Student: The target is riboflavin synthase from a PVC group bacterium, possibly just one domain: MFTGIVEETGEIISFAEGAESWRLVIRAERVLSDLGIGDSLACNGCCLTVVEIQGNQLSFDLLDETVRLTSLAGLQPGDLINLERSLAANGRFGGHVVSGHVDATGEILVFEERGKNHYLKIRTPAEFRQYLIYKGSIAIDGMSLTVAEVHDDSLAVWLIPHTLEITNLRNRRAGEIVNLEFDLLAKYVERMLAAKEQ

The starting binder is a nanobody: QVQLQESGGGLVQAGGSLRLSCAGSGRFSDIFSVAWFRQAPGKEREFVSSIELIDDDAVYRDSVKGRFTIARDNAANAVYLQMNSLKPEDTAVYYCAARKGNRRYDYWGQGTQVTVSS

A model of the two together, with the target as the first chain:
Amino acid sequence: MFTGIVEETGEIISFAEGAESWRLVIRAERVLSDLGIGDSLACNGCCLTVVEIQGNQLSFDLLDETVRLTSLAGLQPGDLINLERSLAANGRFGGHVVSGHVDATGEILVFEERGKNHYLKIRTPAEFRQYLIYKGSIAIDGMSLTVAEVHDDSLAVWLIPHTLEITNLRNRRAGEIVNLEFDLLAKYVERMLAAKEQ
Amino acid sequence: QVQLQESGGGLVQAGGSLRLSCAGSGRFSDIFSVAWFRQAPGKEREFVSSIELIDDDAVYRDSVKGRFTIARDNAANAVYLQMNSLKPEDTAVYYCAARKGNRRYDYWGQGTQVTVSS
Repeated sequence: MFTGIVEETGEIISFAEGAESWRLVIRAERVLSDLGIGDSLACNGCCLTVVEIQGNQLSFDLLDETVRLTSLAGLQPGDLINLERSLAANGRFGGHVVSGHVDATGEILVFEERGKNHYLKIRTPAEFRQYLIYKGSIAIDGMSLTVAEVHDDSLAVWLIPHTLEITNLRNRRAGEIVNLEFDLLAKYVERMLAAKEQ
Repeated sequence: QVQLQESGGGLVQAGGSLRLSCAGSGRFSDIFSVAWFRQAPGKEREFVSSIELIDDDAVYRDSVKGRFTIARDNAANAVYLQMNSLKPEDTAVYYCAARKGNRRYDYWGQGTQVTVSS
């Protein structure tokens, strides 16, 4: 369980396919302070289990399906990755409920400075458009963000400069792929409406 | 490996049309998406349009929506960008790019110049 408040960016050290799984190795700093083997870490919004800690490096084993269905497929050494530890029972809840289970990927269509803020527009897969609510929440690469625009083929959000400074967005461009997790509340409402129709 | 070659650029007057073609070779059957990007002098490269090859789902930058159409050539290894109602601000080098699955656009053409005169 996560909140979509990114704590830091890590750096990809290596990402390689092994015999039965992919091995991801990242460098981190802040999240290491209370993280152990077997703990969950959201990596660009994808919940991964720590399998090894060596100095300032964390290792994860990923299923082929996880790699294929998320933007993790595109990771290369030197890339930035958004990191968030799982919510402690007495922790602050600063964003929204983020499961760490990526629903889909989106393509960045527009990412540009407009005034003092940045505008980010992302392609939305057709089957997930019903989960987008104006001024509702979405997790984009593990960032809890407010939906500013809903379109037939996309969504848009506004970003303050601080968000760019502390997240992987400082190195993102149009054409790049991000992970999307739609708000759990929207999914429950759809399920309830579908049940009423039976 | 995938190799991409753009063609169809040139000089055209405002209001005119051009068709760009992106021909792919190599393991093009593994490609999930093809996109067009453009870069004007002194500006960052920007997204123009993309098409997913499994279902031909296409997306466009707002400034070109309704004027540009991206489509797959039925000959299988080509994608084209039909550019209508061209404006001077469309002047740029246009690049074709391709990606496998959720990976980055790792395959890029050399670019083709489009110049729109007023």

How does it sit?

Tutor: Numbering sequentially along each chain, its CDR2 gathers around target R123, while CDR3 reaches from target E107 to D79 and the stretch from R68 to A73. Framework residues F37 and F47 rest on target G175 and L109. Every structure and every gain, loss or tie here is computed rather than measured.

Student: Binder S50 hydrogen-bonds to target E107 and R123. Does S50→G leave the predicted affinity intact?

Tutor: No, it drops sharply, and no reliable pose emerges. Glycine lacks the hydroxyl that probably ties those two charged residues to the binder.

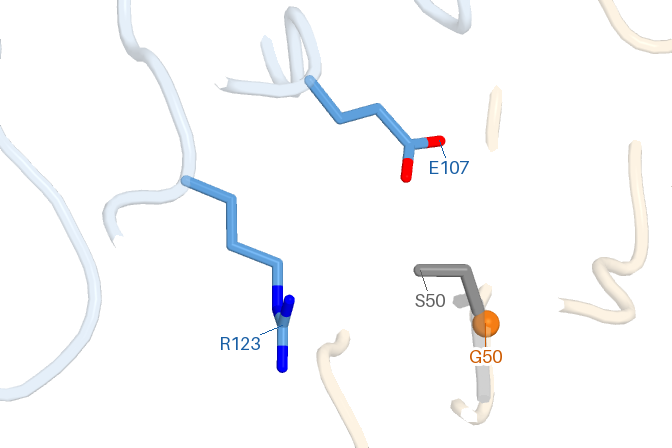
S50→G near target E107 and R123, with the old side chain in gray, the new in orange and the target in blue. In every panel, a dashed line is a polar contact in that particular model; a bond that most other predictions lack is treated as absent in the text.

Student: Binder D57 forms a salt bridge with target R123, R99 forms one with E107, and N102 hydrogen-bonds to R68, T70 and T105. Do S50→R, D57→W, R99→Y and N102→Y together do anything to predicted binding?

Tutor: Yes, they weaken it greatly, leaving the placement uncertain. Larger side chains may crowd these polar sites, but no single mutation can be blamed.

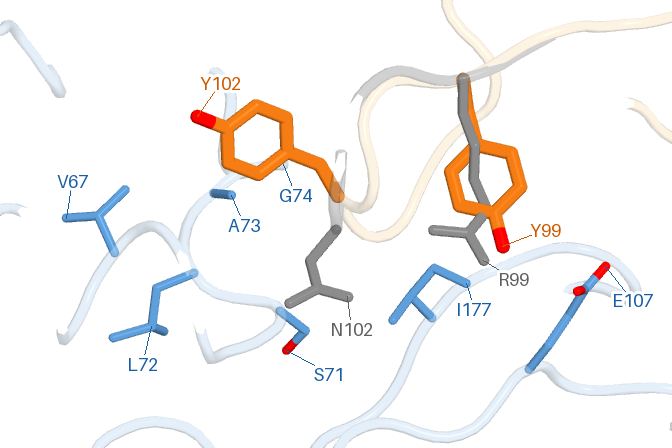
N102→Y and R99→Y with target S71, L72, E107 and I177.

Student: Binder R104 pairs with target D79 but lies near the positive R172. Tell me whether R104→H is predicted to bind better or worse than the parent sequence.

Tutor: Far worse, with no trustworthy pose. Histidine is shorter and mostly uncharged, so it probably gives up the D79 salt bridge.

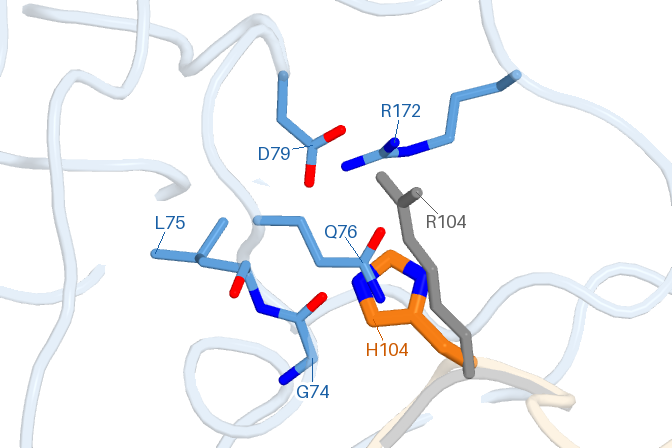
R104→H with target Q76, D79 and R172.

Student: Binder V59 nestles against target L109, R123 and D153. Does the modelled affinity survive V59→R?

Tutor: No, it falls steeply, and the docking becomes unreliable. A long, positive side chain may be both crowded and repelled beside R123.

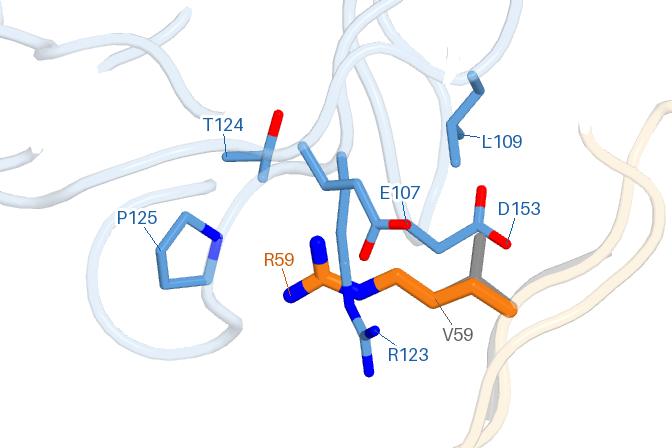
V59→R with target L109, R123 and D153.

Student: Binder E52 lies against target R123 and forms a salt bridge with it. Does E52→I affect predicted binding at all?

Tutor: Yes, it strengthens it greatly, and this mutant becomes the parent sequence. I52 still touches R123, though the salt bridge goes, as does binder N102's hydrogen bond to the T70 backbone. Isoleucine may cover the arginine's hydrocarbon stem without the cost of burying a charge, while D57 still supplies a negative partner.

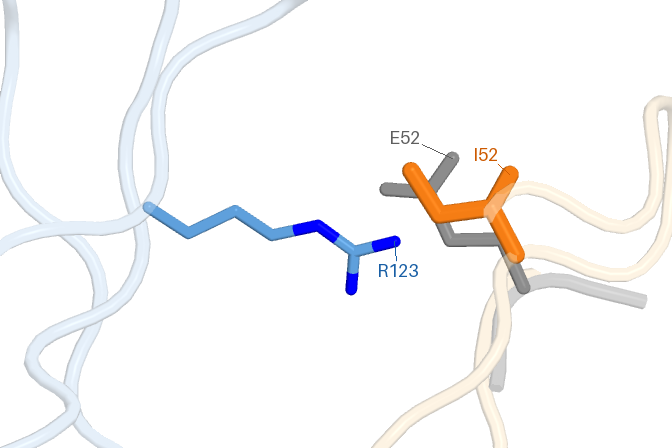
E52→I with target R123.

Student: Binder D57 holds target R123 through a backbone hydrogen bond as well as its salt bridge. Is D57→W alone expected to bind better or worse?

Tutor: Much worse, with no dependable pose. The bulky double ring may fit poorly here; this doesn't establish that the charge is needed.

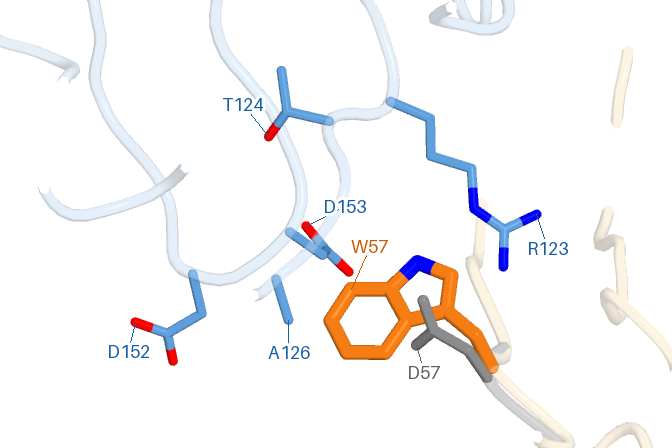
D57→W with target R123, D152 and D153.

Student: Binder Y105 hydrogen-bonds to target E107 and leans on both it and G175. Does Y105→L preserve the predicted affinity?

Tutor: It actually increases it, so the mutation joins the parent sequence. L105 keeps only the G175 contact. Meanwhile binder F37 gains target A174, and binder R104 moves clear of R172, touching Q76 and hydrogen-bonding to the G74 backbone. The smaller side chain may let its neighbors settle.

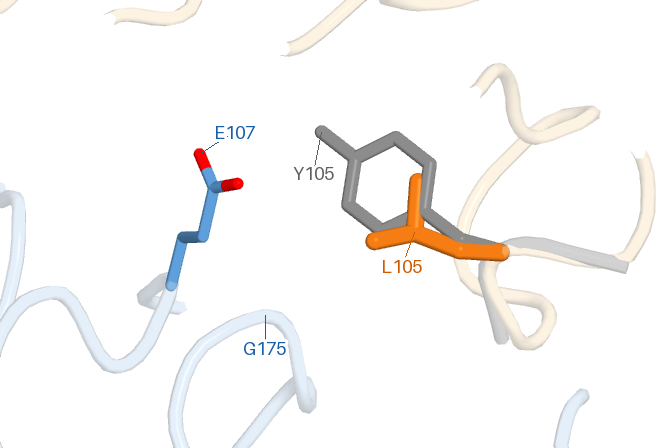
Y105→L with target E107 and G175.

Student: Binder A35 just grazes target E107, while I31, I54 and D106 make no lasting contact. Do I31→D, A35→V, I54→V and D106→A together change computed binding?

Tutor: Yes, they strengthen it, and all are carried forward. V35 still only brushes E107, the others stay off the target, and R104 loses its bond to G74. The contacts don't explain the gain, and no one mutation can take credit.

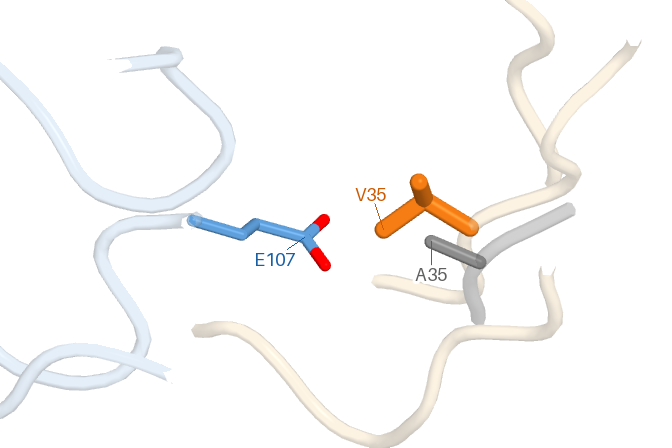
A35→V with target E107.

Student: Besides pairing with target E107, binder R99 now hydrogen-bonds to the G175 backbone and rests on I177. Tell me whether R99→H looks better or worse than the parent sequence.

Tutor: Far worse, by prediction. H99 retains the I177 contact but loses both polar links, which likely require arginine's reach and charge.

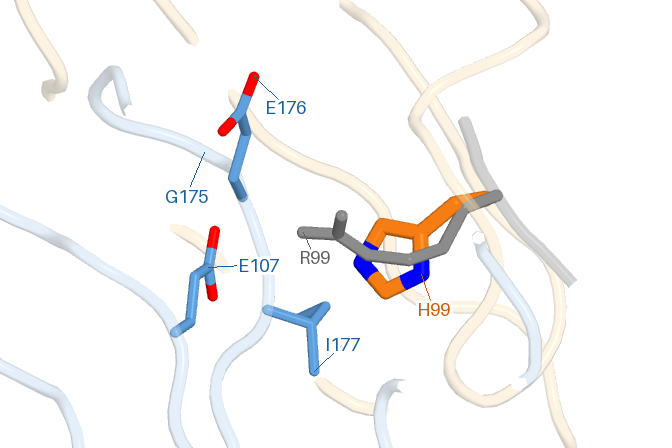
R99→H with target E107, G175 and I177.

Student: Binder S50, D57 and V59 surround target R123, and R104 now hydrogen-bonds to Q76 as well as pairing with D79. Does predicted affinity hold with S50→H, D57→E, V59→A and R104→S?

Tutor: No, it plunges, and the pose is unresolved. Both CDR2 and CDR3 contacts are altered, so the cause could lie in either loop or both.

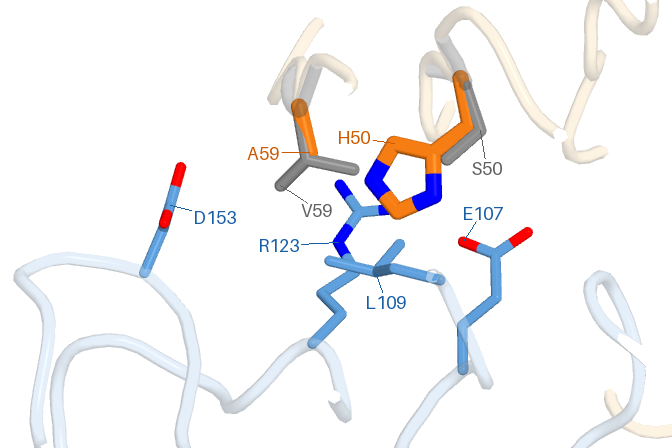
S50→H and V59→A with target E107, L109, R123 and D153.

Student: Does R99→E, at the binder's link to target E107, G175 and I177, do anything to modelled binding?

Tutor: Yes, it weakens it severely, with no convincing pose. Glutamate would face the negative E107, presumably turning attraction into repulsion.

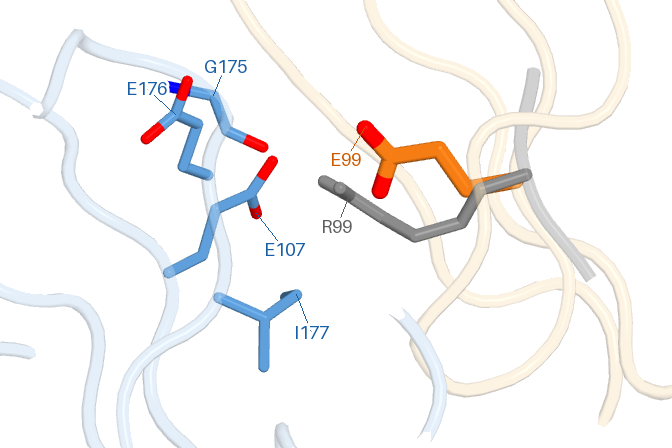
R99→E with target E107, G175 and I177.

Student: Binder R103 rests on target A73. Combine R103→L with S50→T and D57→S at target R123, and R104→K at D79. Is the prediction better or worse?

Tutor: Far worse, and the binder can't be placed reliably. Threonine keeps a hydroxyl and lysine a positive charge, so exact shape may matter, but the other mutations could equally be responsible.

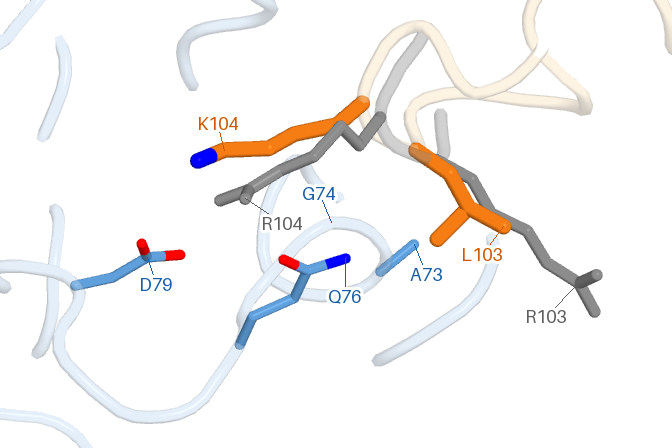
R104→K and R103→L with target A73, Q76 and D79.

Student: Does D57→Y, replacing the binder's salt bridge partner for target R123, leave the predicted affinity intact?

Tutor: Yes, it is about equal, and the parent sequence keeps D57. Y57 retains the backbone bond to R123, lies against R123 and D153, and hydrogen-bonds to the backbones of T124 and D153. Binder S50 also gains a backbone bond to R123. These contacts plausibly offset the lost salt bridge, whereas tryptophan is wider and lacks the hydroxyl.

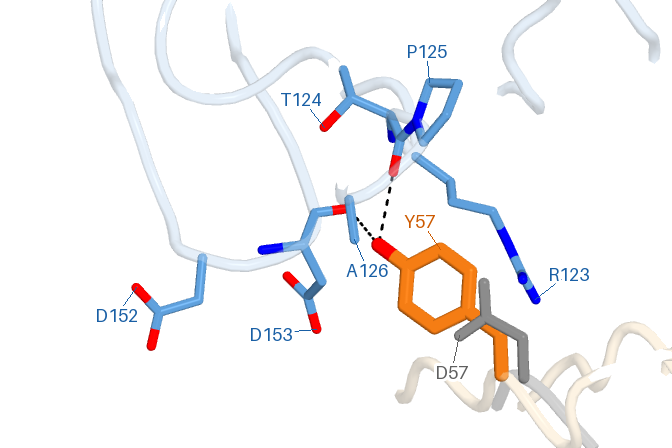
D57→Y with target R123, T124 and D153.

Student: Binder S50, I52 and D57 all touch target R123, and R104 holds Q76 and D79. Do S50→N, I52→D, D57→L and R104→S shift predicted binding?

Tutor: Yes, strongly downward, without a credible pose. Losing isoleucine's nonpolar surface or arginine's reach could contribute, though the effects can't be separated.

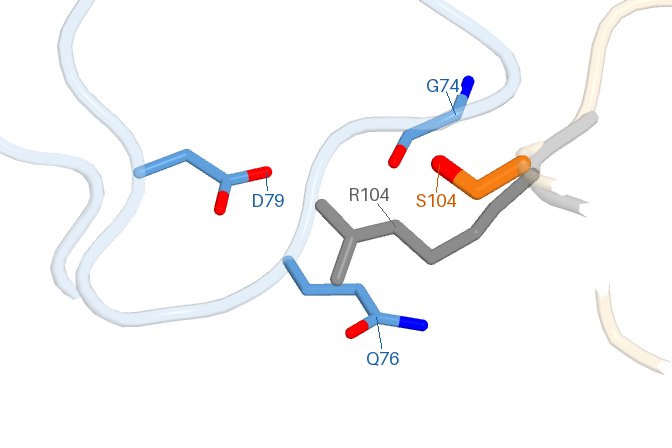
R104→S with target G74, Q76 and D79.

Student: Binder V59 touches target R123 and D153, R103 touches A73, R104 holds Q76 and D79, and L105 meets G175. Do V59→A, R103→Y, R104→T and L105→Q make the mutant better or worse?

Tutor: Predicted binding is far worse, and the placement is doubtful. The set removes nonpolar surface and the charge facing D79, and either might matter.

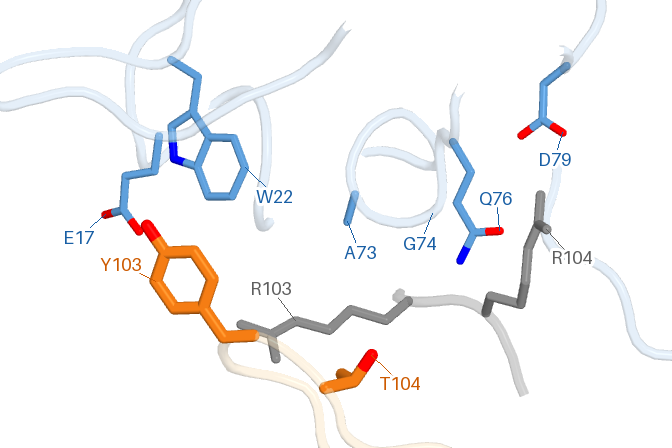
R104→T and R103→Y with target A73, Q76 and D79.

Student: Does the computed affinity withstand R103→V alone, where the binder meets target A73?

Tutor: No, it drops. V103 still touches A73, and binder V59 regains target L109, so the contacts offer no clear reason. A branched residue might suit the loop less well.

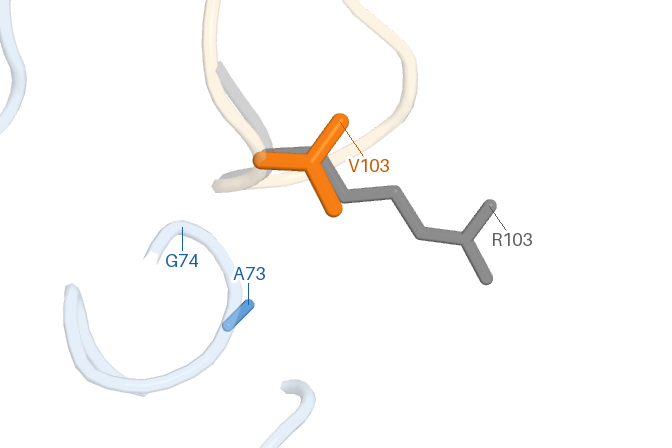
R103→V with target A73 and G74.

Student: Does R99→T, again at the binder's contact with target E107, G175 and I177, alter predicted binding?

Tutor: Yes, it weakens it greatly, and no pose is reliable. Threonine is short and neutral, so it probably cannot replace arginine's links to E107 and G175.

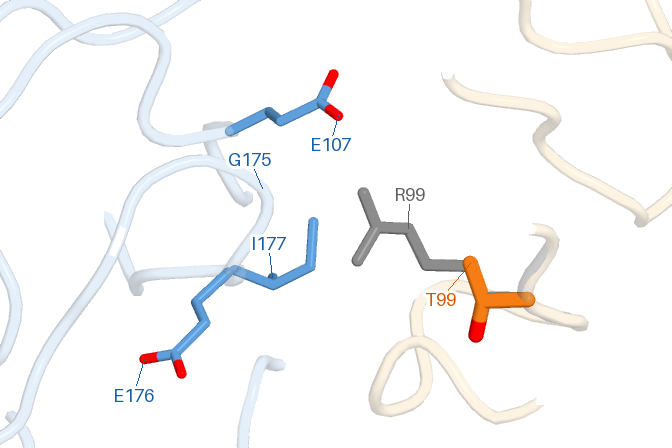
R99→T with target E107, G175 and I177.

Student: Which design comes out best overall?

Tutor: The one carrying E52→I, Y105→L, I31→D, A35→V, I54→V and D106→A. It is predicted to bind far better than the start, with a confidently modelled interface.

Its sequence is: QVQLQESGGGLVQAGGSLRLSCAGSGRFSDDFSVVWFRQAPGKEREFVSSIILVDDDAVYRDSVKGRFTIARDNAANAVYLQMNSLKPEDTAVYYCAARKGNRRLAYWGQGTQVTVSS

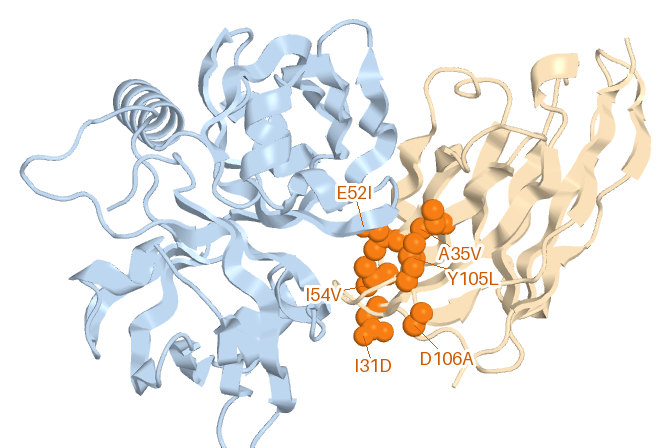
The whole final complex, with the target in pale blue, the binder in pale orange and side chains that differ from the start as orange spheres.

Student: So what does this target want from a binder?

Tutor: The predictions favor arginine at binder 99 facing target E107, arginine at 104 facing D79 and Q76, and serine at 50 between E107 and R123. Around target R123, they favor nonpolar isoleucine at 52, compact valine at 59, and aspartate or tyrosine at 57. Leucine beats tyrosine at 105 against G175, and arginine beats valine at 103. Binder N102 and the framework's salt bridges to target K121 and D153 persist, though their worth isn't isolated.

The predictions argue against shortening the arginines at 99 and 104 or removing their charge, and against glycine at 50, tryptophan at 57 and arginine at 59. Every combination that alters several established contacts at once also fares badly.